# An antibody interface with a bacterial DeoR family regulator

The target is a bacterial transcriptional regulator of the DeoR family, represented by a sequence that may be a single domain. Its site spans helices, neighbouring strands and connecting loops, mixing charged side chains with nonpolar patches. The binder is an antibody Fv. All structures and outcomes here are computational predictions of binding, and none comes from an assay.

Target sequence: MRENRSCVGEAAATLLRGLMIDQAFISASSWSVRGISTPAEDKVTVKRAVASASRQKILVCDATKYGQVATWLALPLAEFNQIVTDDGLPESAIRALAKVDISLLMAKK

Starting design: VH: QVQLQQSGAELVRPGTSVKVSCKASGYSVKYSRMEWIKQRPGQGLEWIGVIYYYDGDANYNEKFRVKATLTADKSSSTAYMQLSSLTSDDSAVYFCARIEHAYWGQGTLVTVSA VL: DIVMTQAAPSVPVTPGESVSISCRSSKSVKKEGGSDRLFWFLQRPGQSPQVLIYRAKFRQSGVPDRFSGSGSGTAFTLRISRVEAEDVGVYYCMQSLERPYTFGSGTRLEIK

Predicted structure:
């Protein structure tokens, strides 16, 4: 199981490294000012390959997942050009994110 | 379209102060920052520091901590840099910039002359 | 402070030829888990610096594909294929890993 997942993830990552992507939309199950994290190791390899191949990276994330930390740090937040989330962030989160100087879009529900 | 428009050239005397402005348009400044860079004639570039619009916090290159004061007014989308106790070493072009977003102001020449 | 070194103060080039400009940093500028925090700028006479390359290898929007960046960690190269007259100016590298952000001393591209 684990070996199978690692082989598939690395094969996908290898294919992605041969590409030039203009814009990538990247999601996360956990995110904070430090970056995005995931409980799935094979997703780290793929997310990093997508990011490395992309000119622009847009984080699309749920405000309810802010502040959560999963096992594997996939990408530092500074890798992203824009963050798109909803209007559910607490003020302390907004203040912290304003210090990162990434375009922040908070859509209303 | 994004624009950073800086105030005009300044000719000032040693020992005085000067305030340079940088007006942003074409984007919302609320969650952004503005950086300042010094370039002396025929010389390289030096990062002075950064000002955050959201809370008015500033961080400085230690070399400029006493020399420069950075402020911002989010209601007018304008960032300011005040240079104090001017000497000839302060004669330079000063840029405001959103470096990570690749937007630079046109520069403001400050000349300190006795 | 991270020291950025551009060893060549000028580089002569014949129009239509290719040229490389080098930049070295006193420590790695690679963000852990991320990219190299390195910019290349062109400053033409009387103008503001223009971003050519960000994160060591990505061309800024509107920059011709004859400009490319390479390198990692502490050593970086800007390559200009088929140099044109409009490419004349001073090229700077800059690190944005740690404050204060620091620039190389610049390399002037001259048409011979």
């Amino acid at each position: 199981m684990r070996e199978n997942r690692s082989c598939v993830g690395e094969a996908a990552a290898t294919l992605l490294r041969g590409l030039m992507i203009d814009q990538a939309f990247i999601s996360a199950s956990s995110w904070s000012v430090r970056g995005i994290s995931t409980p799935a190791e094979d997703k780290v390899t793929v997310k990093r390959a997508v990011a490395s191949a992309s000119r622009q990276k847009i984080l699309v994330c749920d405000a309810t997942k802010y502040g959560q930390v999963a096992t594997w740090l996939a990408l530092p937040l500074a890798e992203f050009n824009q963050i798109v989330t909803d209007d559910g962030l607490p003020e302390s989160a907004i203040r912290a994110l304003a210090k990162v100087d990434i375009s922040l879009l908070m859509a209303k529900k | 379209q994004v624009q950073l428009q800086q105030s005009g050239a300044e000719l000032v005397r040693p020992g005085t102060s000067v305030k340079v402005s940088c007006k942003a348009s074409g984007y919302s400044v609320k969650y952004s920052r503005m950086e300042w860079i010094k370039q002396r004639p025929g010389q390289g570039l030096e990062w002075i520091g950064v000002i955050y619009y959201y809370d008015g916090d500033a961080n400085y290159n230690e070399k400029f901590r006493v020399k420069a004061t950075l402020t911002a007014d989010k209601s007018s989308s304008t960032a300011y840099m005040q240079l104090s106790s001017l000497t000839s070493d302060d004669s330079a072009v000063y840029f405001c910039a959103r470096i990570e977003h690749a937007y630079w102001g046109q520069g403001t020449l400050v000349t300190v002359s006795a | 402070d991270i020291v950025m070194t551009q060893a060549a103060p000028s580089v002569p080039v014949t129009p239509g030829e290719s040229v490389s400009i080098s930049c070295r940093s006193s420590k790695s500028v690679k963000k852990e888990g991320g990219s190299d925090r390195l910019f290349w700028f062109l400053q033409r006479p009387g103008q503001s610096p223009q971003v050519l390359i960000y994160r060591a290898k990505f061309r800024q929007s509107g920059v011709p594909d004859r400009f490319s960046g390479s390198g990692s960690g502490t050593a970086f190269t800007l390559r200009i294929s088929r140099v044109e007259a409009e490419d004349v100016g001073v090229y700077y590298c800059m690190q944005s890993l740690e404050r204060p952000y620091t620039f190389g001393s610049g390399t002037r591209l001259e048409i011979k």

Heavy- and light-chain residues carry the prefixes H: and L:, while target residues have none. Numbering runs sequentially along each chain and follows no antibody scheme. Each mutant is built on and compared with the working design, the best so far.

## Charged contacts across the site

In H:Y31D/H:R33K/H:D57E, the original tyrosine lies against I94, A98 and M106, the arginine forms a salt bridge with D101, and the aspartate forms one with K99. The result is a large predicted loss, with no reliable placement of the binder. Putting a carboxylate on a nonpolar patch is a plausible cause, although the two charge-preserving substitutions also alter reach and geometry.

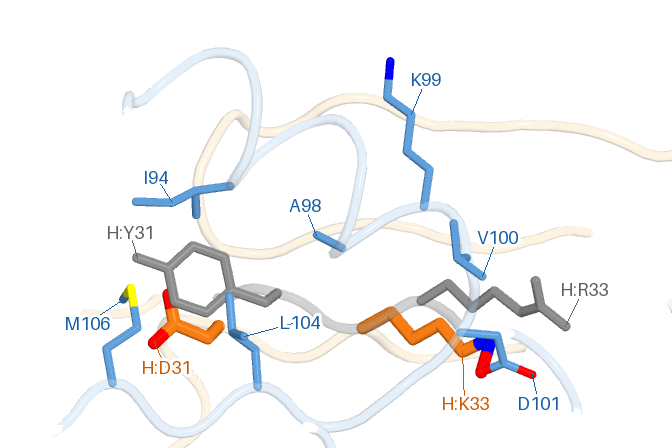
H:Y31D and H:R33K near I94, A98, D101 and M106, with old side chains in gray, new ones in orange and target residues in blue. In every panel, a dashed line is a polar contact in that particular model; the text follows the consensus of the predictions, so the two can differ.

H:Y53F/H:H101K/L:R37Q replaces a tyrosine with no persistent contact, a histidine that grazes D101 and S103, and an arginine paired with E79. A predicted loss follows. The lysine only brushes N81 and S103, and the glutamine scarcely reaches E79. The missing salt bridge is the likeliest cost, but it is not tested alone.

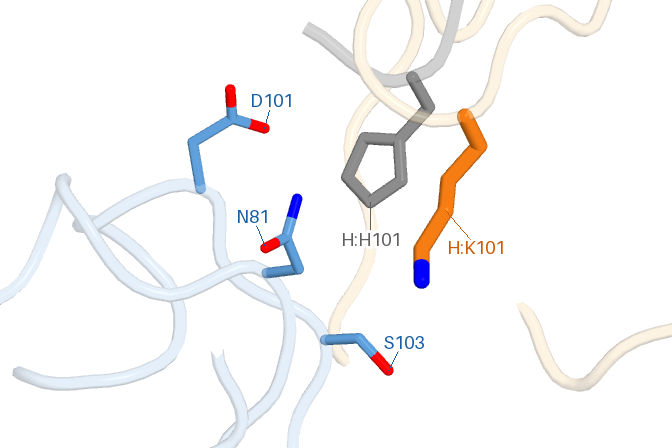
H:H101K with target residues N81, D101 and S103.

The mutant H:E100K/L:K31Y/L:R37F changes a CDR-H3 glutamate with no steady partner, a lysine resting on P76, and the same E79-bound arginine. This too is a predicted loss. H:K100 skims the target, L:Y31 stays on P76, and L:F37 lies against A78. Both mutants lacking L:R37 forfeit its salt bridge, suggesting that neither an amide nor a ring replaces the charge.

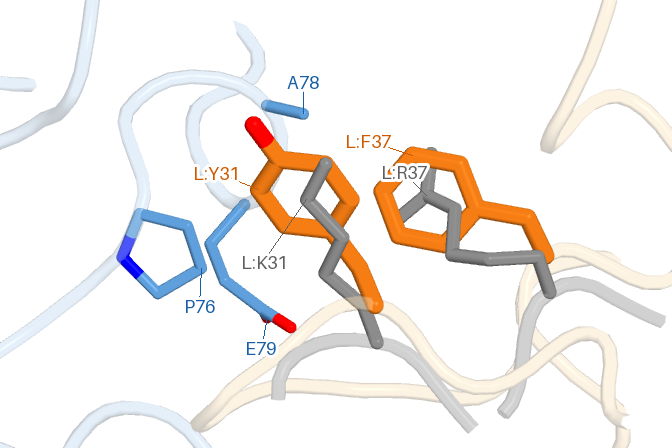
L:R37F and L:K31Y beside P76, A78 and E79.

## The surfaces around K99 and P76

H:Y52T shortens a CDR-H2 residue whose ring leans on K99. It brings a predicted gain and becomes the working design. Threonine touches both A98 and K99, while H:Y31 reaches L104, H:R33 hydrogen-bonds to the K99 backbone, and H:D57 settles against K99. The smaller side chain probably lets the surrounding loops sit closer.

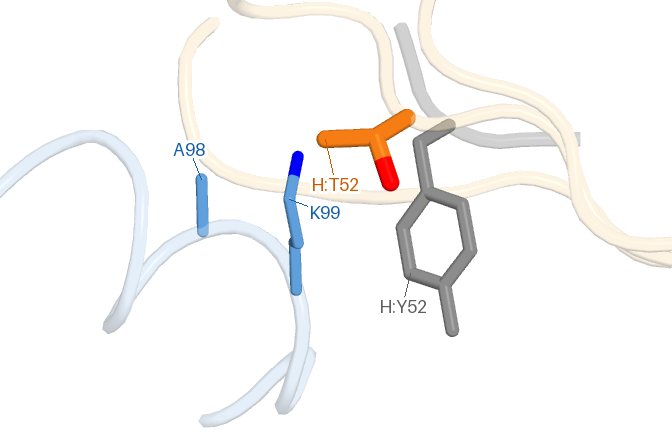
H:Y52T next to A98 and K99.

L:K31Y, now alone, exchanges the CDR-L1 lysine over P76 for a ring. Predicted binding is essentially unchanged, and the substitution is not kept. Tyrosine covers A78 as well as P76, but H:D57 loses its packing against K99 and H:E100 approaches the like-charged D101. The position evidently tolerates a neutral residue.

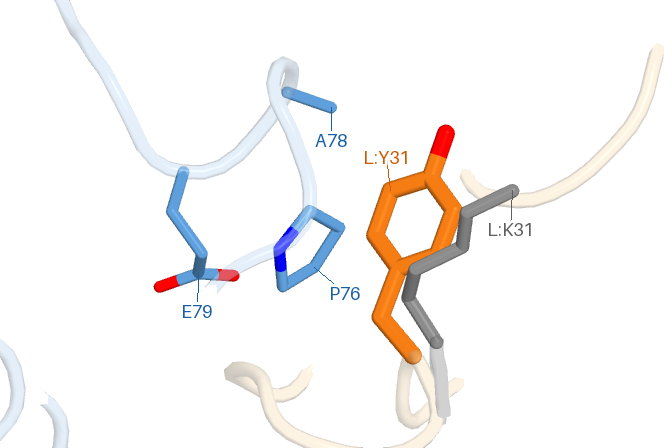
L:K31Y with P76, A78 and E79.

H:R33Q/H:T52Y/H:H101E alters the arginine that spans K99 to D101 and bonds to the K99 backbone, the threonine on A98 and K99, and a histidine now against D101. The predicted loss is large. Glutamine retains only D101, tyrosine only K99, and H:Y31 leaves L104. Removing a positive charge while placing H:E101 beside D101 probably creates repulsion, compounded by the restored bulk at H:52.

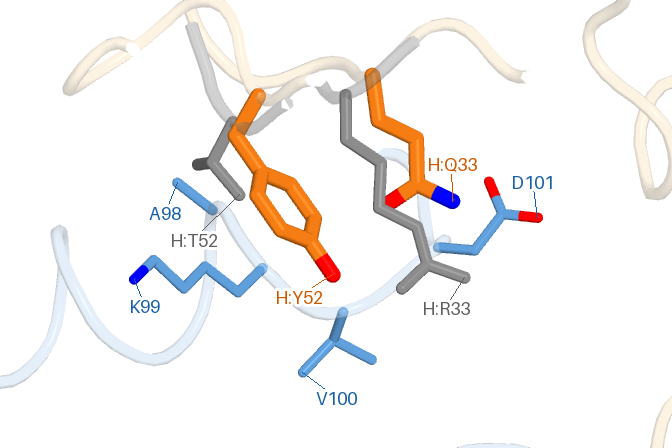
H:R33Q and H:T52Y along A98, K99, V100 and D101.

## The CDR-L1 tip and the CDR-L2 edge

H:R98P/L:G33R replaces a CDR-H3 arginine that bridges to D101 and a glycine lightly touching R48, A74, L75 and P76. The outcome is a large predicted loss, and the complex cannot be modelled with confidence. Either substitution could be responsible: proline removes the charge and constrains the backbone, while arginine brings bulk and positive charge toward R48.

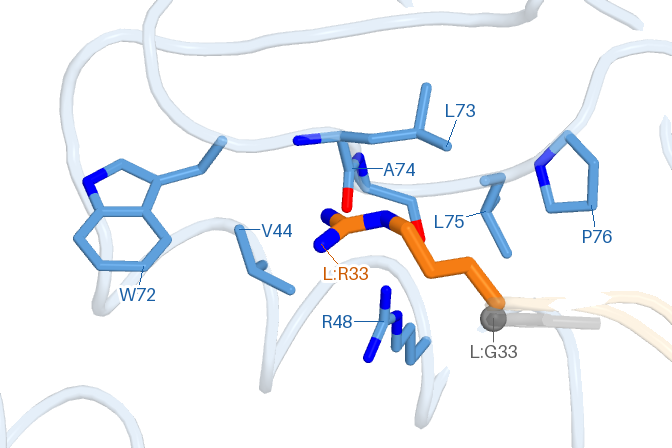
L:G33R laid onto the earlier design's pose, among R48, A74, L75 and P76.

L:G33P changes only that glycine, with its glancing contacts to R48 and A74–P76. It suffices for a large predicted loss. Proline finds no stable partner, L:K31 leaves P76, L:S35 loses its backbone bond to E79, and even H:Y54 parts from A98. The loop probably needs a conformation that glycine permits and proline does not.

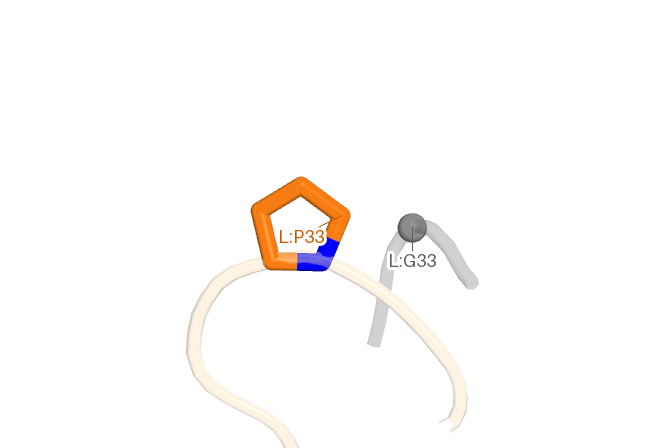
L:G33P with the old binder laid onto the new pose, where no target residue is close enough to be drawn.

In L:Y54F/L:F58W, the framework tyrosine initially hydrogen-bonds to the R55 backbone, and the CDR-L2 phenylalanine covers S54 and R55. The pair yields a predicted gain and enters the working design. L:F54 rests against R55, tryptophan extends the covered surface to M20 and A53, and L:R59 no longer holds its charge near R55. Broader burial and less repulsion may both contribute, though neither substitution is isolated.

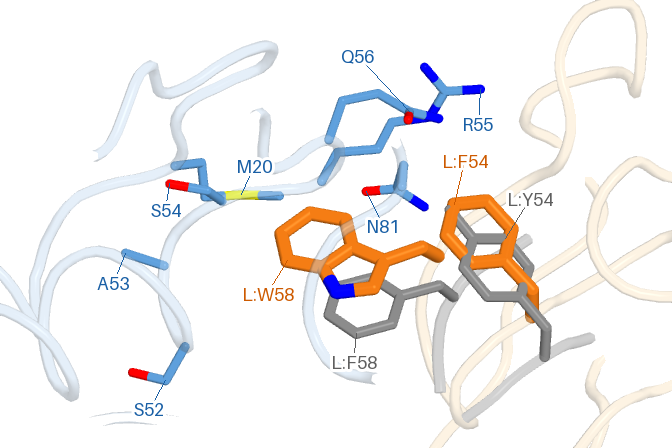
L:F58W and L:Y54F with M20, A53, S54 and R55.

## Loops facing P76–F80 and R95–D101

H:E100R/L:G34M/L:R99E involves a glutamate that now touches D101 and bonds to it through its own backbone, a glycine grazing P76 and E79, and a CDR-L3 arginine at the fringe of K99. There is no appreciable predicted change, so the working design stands. H:R100 bonds to the backbones of A78, F80 and D101, methionine covers P76 and E79, and L:E99 has no lasting contact. Lost contacts, including L:K31 with P76, may offset these additions.

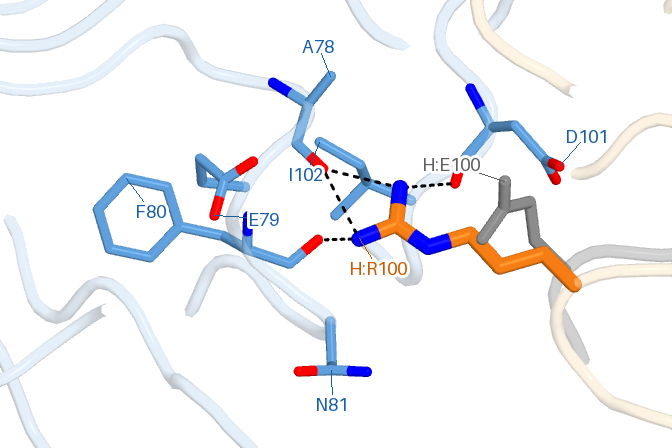
H:E100R among A78, E79, F80 and D101.

H:S32I/L:K31V puts β-branched residues in place of a serine that brushes A98 and the lysine on P76. The mutant shows a predicted loss. Valine keeps P76, but isoleucine engages nothing consistently, and the contacts of H:Y31 with L104 and H:T52 with K99 disappear. Isoleucine may disturb CDR-H1, although a cost from valine cannot be excluded.

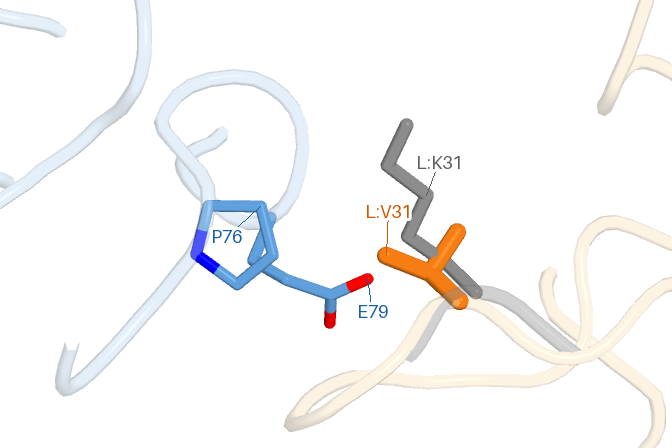
L:K31V beside P76 and E79.

H:D55L replaces a CDR-H2 aspartate that lies against R95 and pairs with K99. The consequence is a predicted loss. Leucine touches both residues but cannot complement their charge. H:D57 also loses its salt bridge to K99, and H:R33 and H:T52 stop packing there, so the aspartate seems to hold the lysine in place for its neighbours.

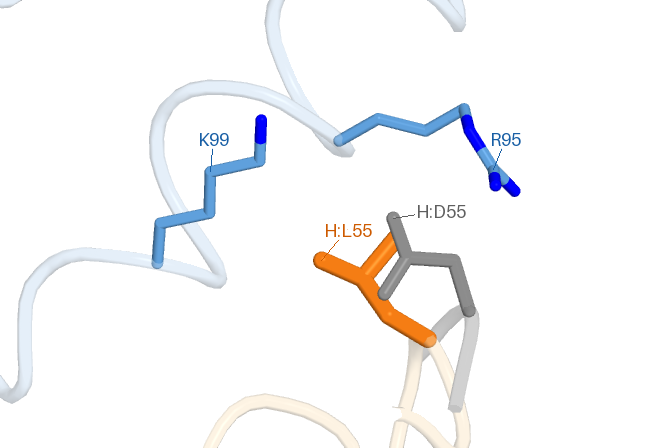
H:D55L with R95 and K99.

L:G33D/L:R37E/L:R55D makes three positions acidic: the glycine near R48 and A74–P76, the arginine bonded to A78 and paired with E79, and another arginine that bonds to the A78 and E79 backbone near K57. A large predicted loss results, without a dependable binding geometry. Any relief of repulsion from K57 is presumably outweighed by carboxylates facing E79 and by replacement of the glycine.

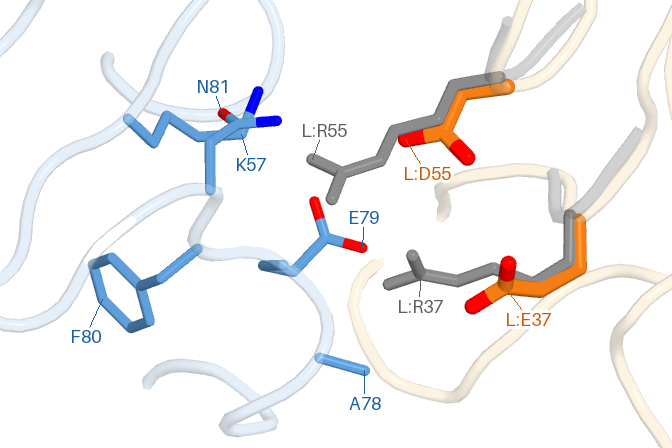
L:R55D and L:R37E laid onto the earlier design's pose, near K57, A78 and E79.

H:E100R/L:K31L/L:G34L revisits the glutamate against D101, the lysine on P76, and the glycine skimming P76 and E79. This combination gives a predicted gain and is carried forward. H:R100 again bonds to the A78, F80 and D101 backbones. L:L31 covers P76, A78 and E79, while L:L34 meets R48, L75, P76 and E79. H:R33 exchanges its K99 backbone bond for bonds to A98 and I102. Since the arginine also occurs in a neutral mutant, the gain may depend on the leucines' nonpolar cover, but no substitution earns the credit alone.

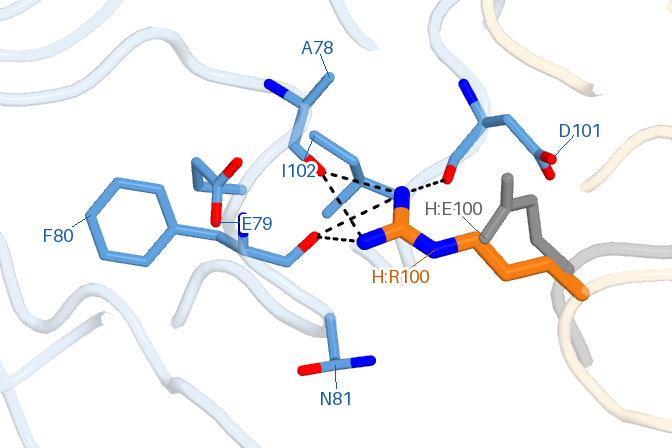
H:E100R with A78, F80, D101 and I102.

## The heavy-chain loops and the light-chain rim

H:D55N/H:R100Y neutralizes the aspartate at R95 and K99 and the arginine bonded to the A78, F80 and D101 backbones. The effect is a predicted loss, and neither is retained. Asparagine makes only marginal contact, and tyrosine touches D101 without those hydrogen bonds. As with leucine at H:55, the missing negative charge probably matters, though the lost arginine may share the blame.

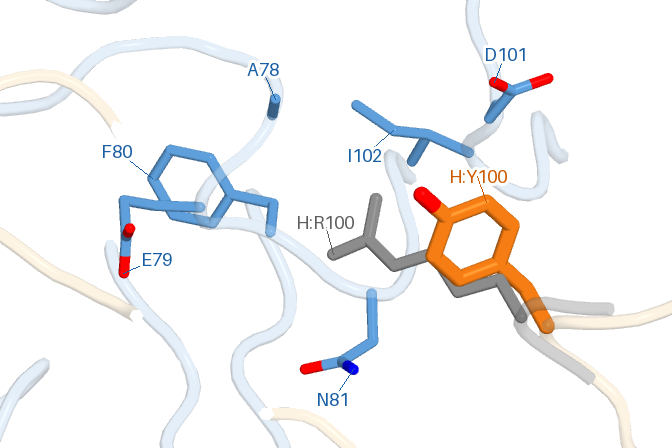
H:R100Y among A78, F80 and D101.

H:Y31F/H:T52Y/L:Q60H changes the tyrosine on I94, L104 and M106, the threonine on A98 and K99, and a glutamine that grazes R55. A predicted loss ensues. Phenylalanine misses L104, and histidine remains peripheral. H:Y52 bonds to the K99 backbone but gives up A98, while H:R33 loses its bonds to A98 and V100. This is consistent with a ring at H:52 crowding the region.

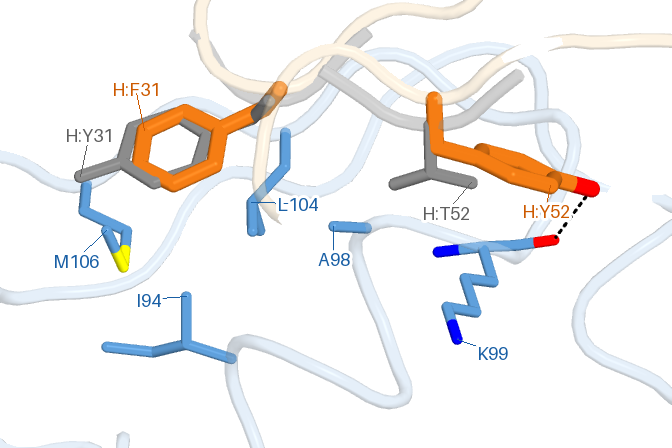
H:Y31F and H:T52Y with I94, A98, K99, L104 and M106.

L:R99Y replaces the CDR-L3 arginine that just reaches K99. The prediction is about level with the working design, which is kept. Tyrosine makes no steady contact, and H:R33 trades backbone bonds to A98 and V100 for one to K99. Like the earlier glutamate here, it suggests a position that contributes little.

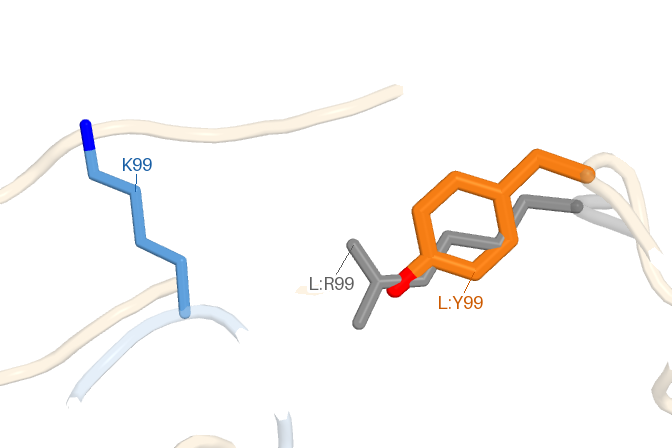
L:R99Y with K99.

L:G33Y/L:S35R/L:F54Y alters the glycine near R48, a serine that hydrogen-bonds to E79 through side chain and backbone, and the phenylalanine against R55. Together they produce a large predicted loss. L:Y33 meets R48 and bonds to the A74 backbone, L:R35 turns to the S52 backbone, and L:Y54 regains its bond to R55. Meanwhile H:R33 loses its bonds to A98, V100 and I102. New contacts apparently cannot compensate for releasing E79 from the serine and shifting the fit.

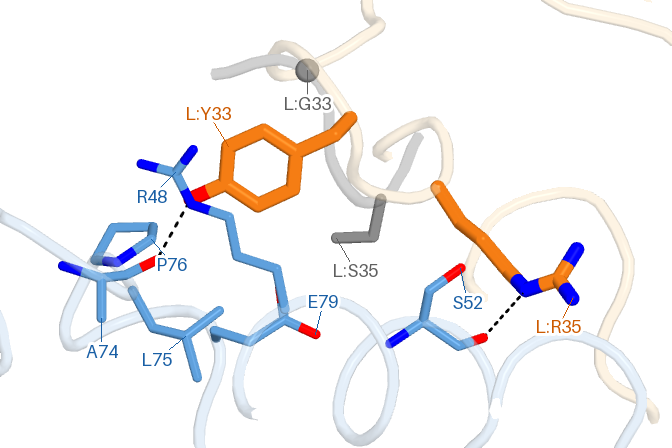
L:G33Y and L:S35R near R48, S52, A74 and E79.

## The interface as a whole

The best design combines H:Y52T/H:E100R with L:K31L/L:G34L/L:Y54F/L:F58W. It shows a large predicted gain over the start, and its interface is modelled with confidence.

Final design: VH: QVQLQQSGAELVRPGTSVKVSCKASGYSVKYSRMEWIKQRPGQGLEWIGVITYYDGDANYNEKFRVKATLTADKSSSTAYMQLSSLTSDDSAVYFCARIRHAYWGQGTLVTVSA VL: DIVMTQAAPSVPVTPGESVSISCRSSKSVKLEGLSDRLFWFLQRPGQSPQVLIFRAKWRQSGVPDRFSGSGSGTAFTLRISRVEAEDVGVYYCMQSLERPYTFGSGTRLEIK

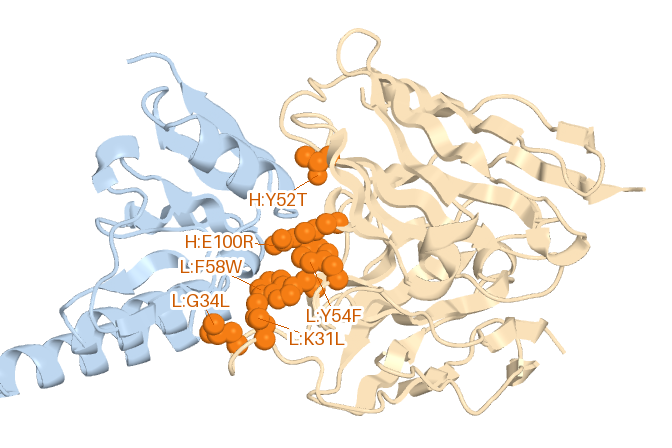
The final complex, with the target in pale blue, the binder in pale orange and side chains that differ from the start as orange spheres.

On the heavy chain, the predictions favor aromatic cover of the I94 region by H:Y31 and H:Y54, a small residue such as threonine at H:52, and carboxylates at H:55 and H:57 facing K99. Arginines at H:33 and H:100 suit D101 and the exposed backbone carbonyls nearby. On the light chain, they favor leucines at L:31 and L:34 around P76, L:S35 and L:R37 holding E79, and phenylalanine at L:54 with tryptophan at L:58 over M20 and A53–R55. Most of these preferences rest on combined substitutions, whereas those at H:52, H:55 and L:33 have support from single ones.

The predictions argue against replacing L:G33, since every mutant that does so suffers a large predicted loss. They also disfavor a bulky ring at H:52, neutral residues at H:55 or L:37, and additional negative charge facing E79 or D101.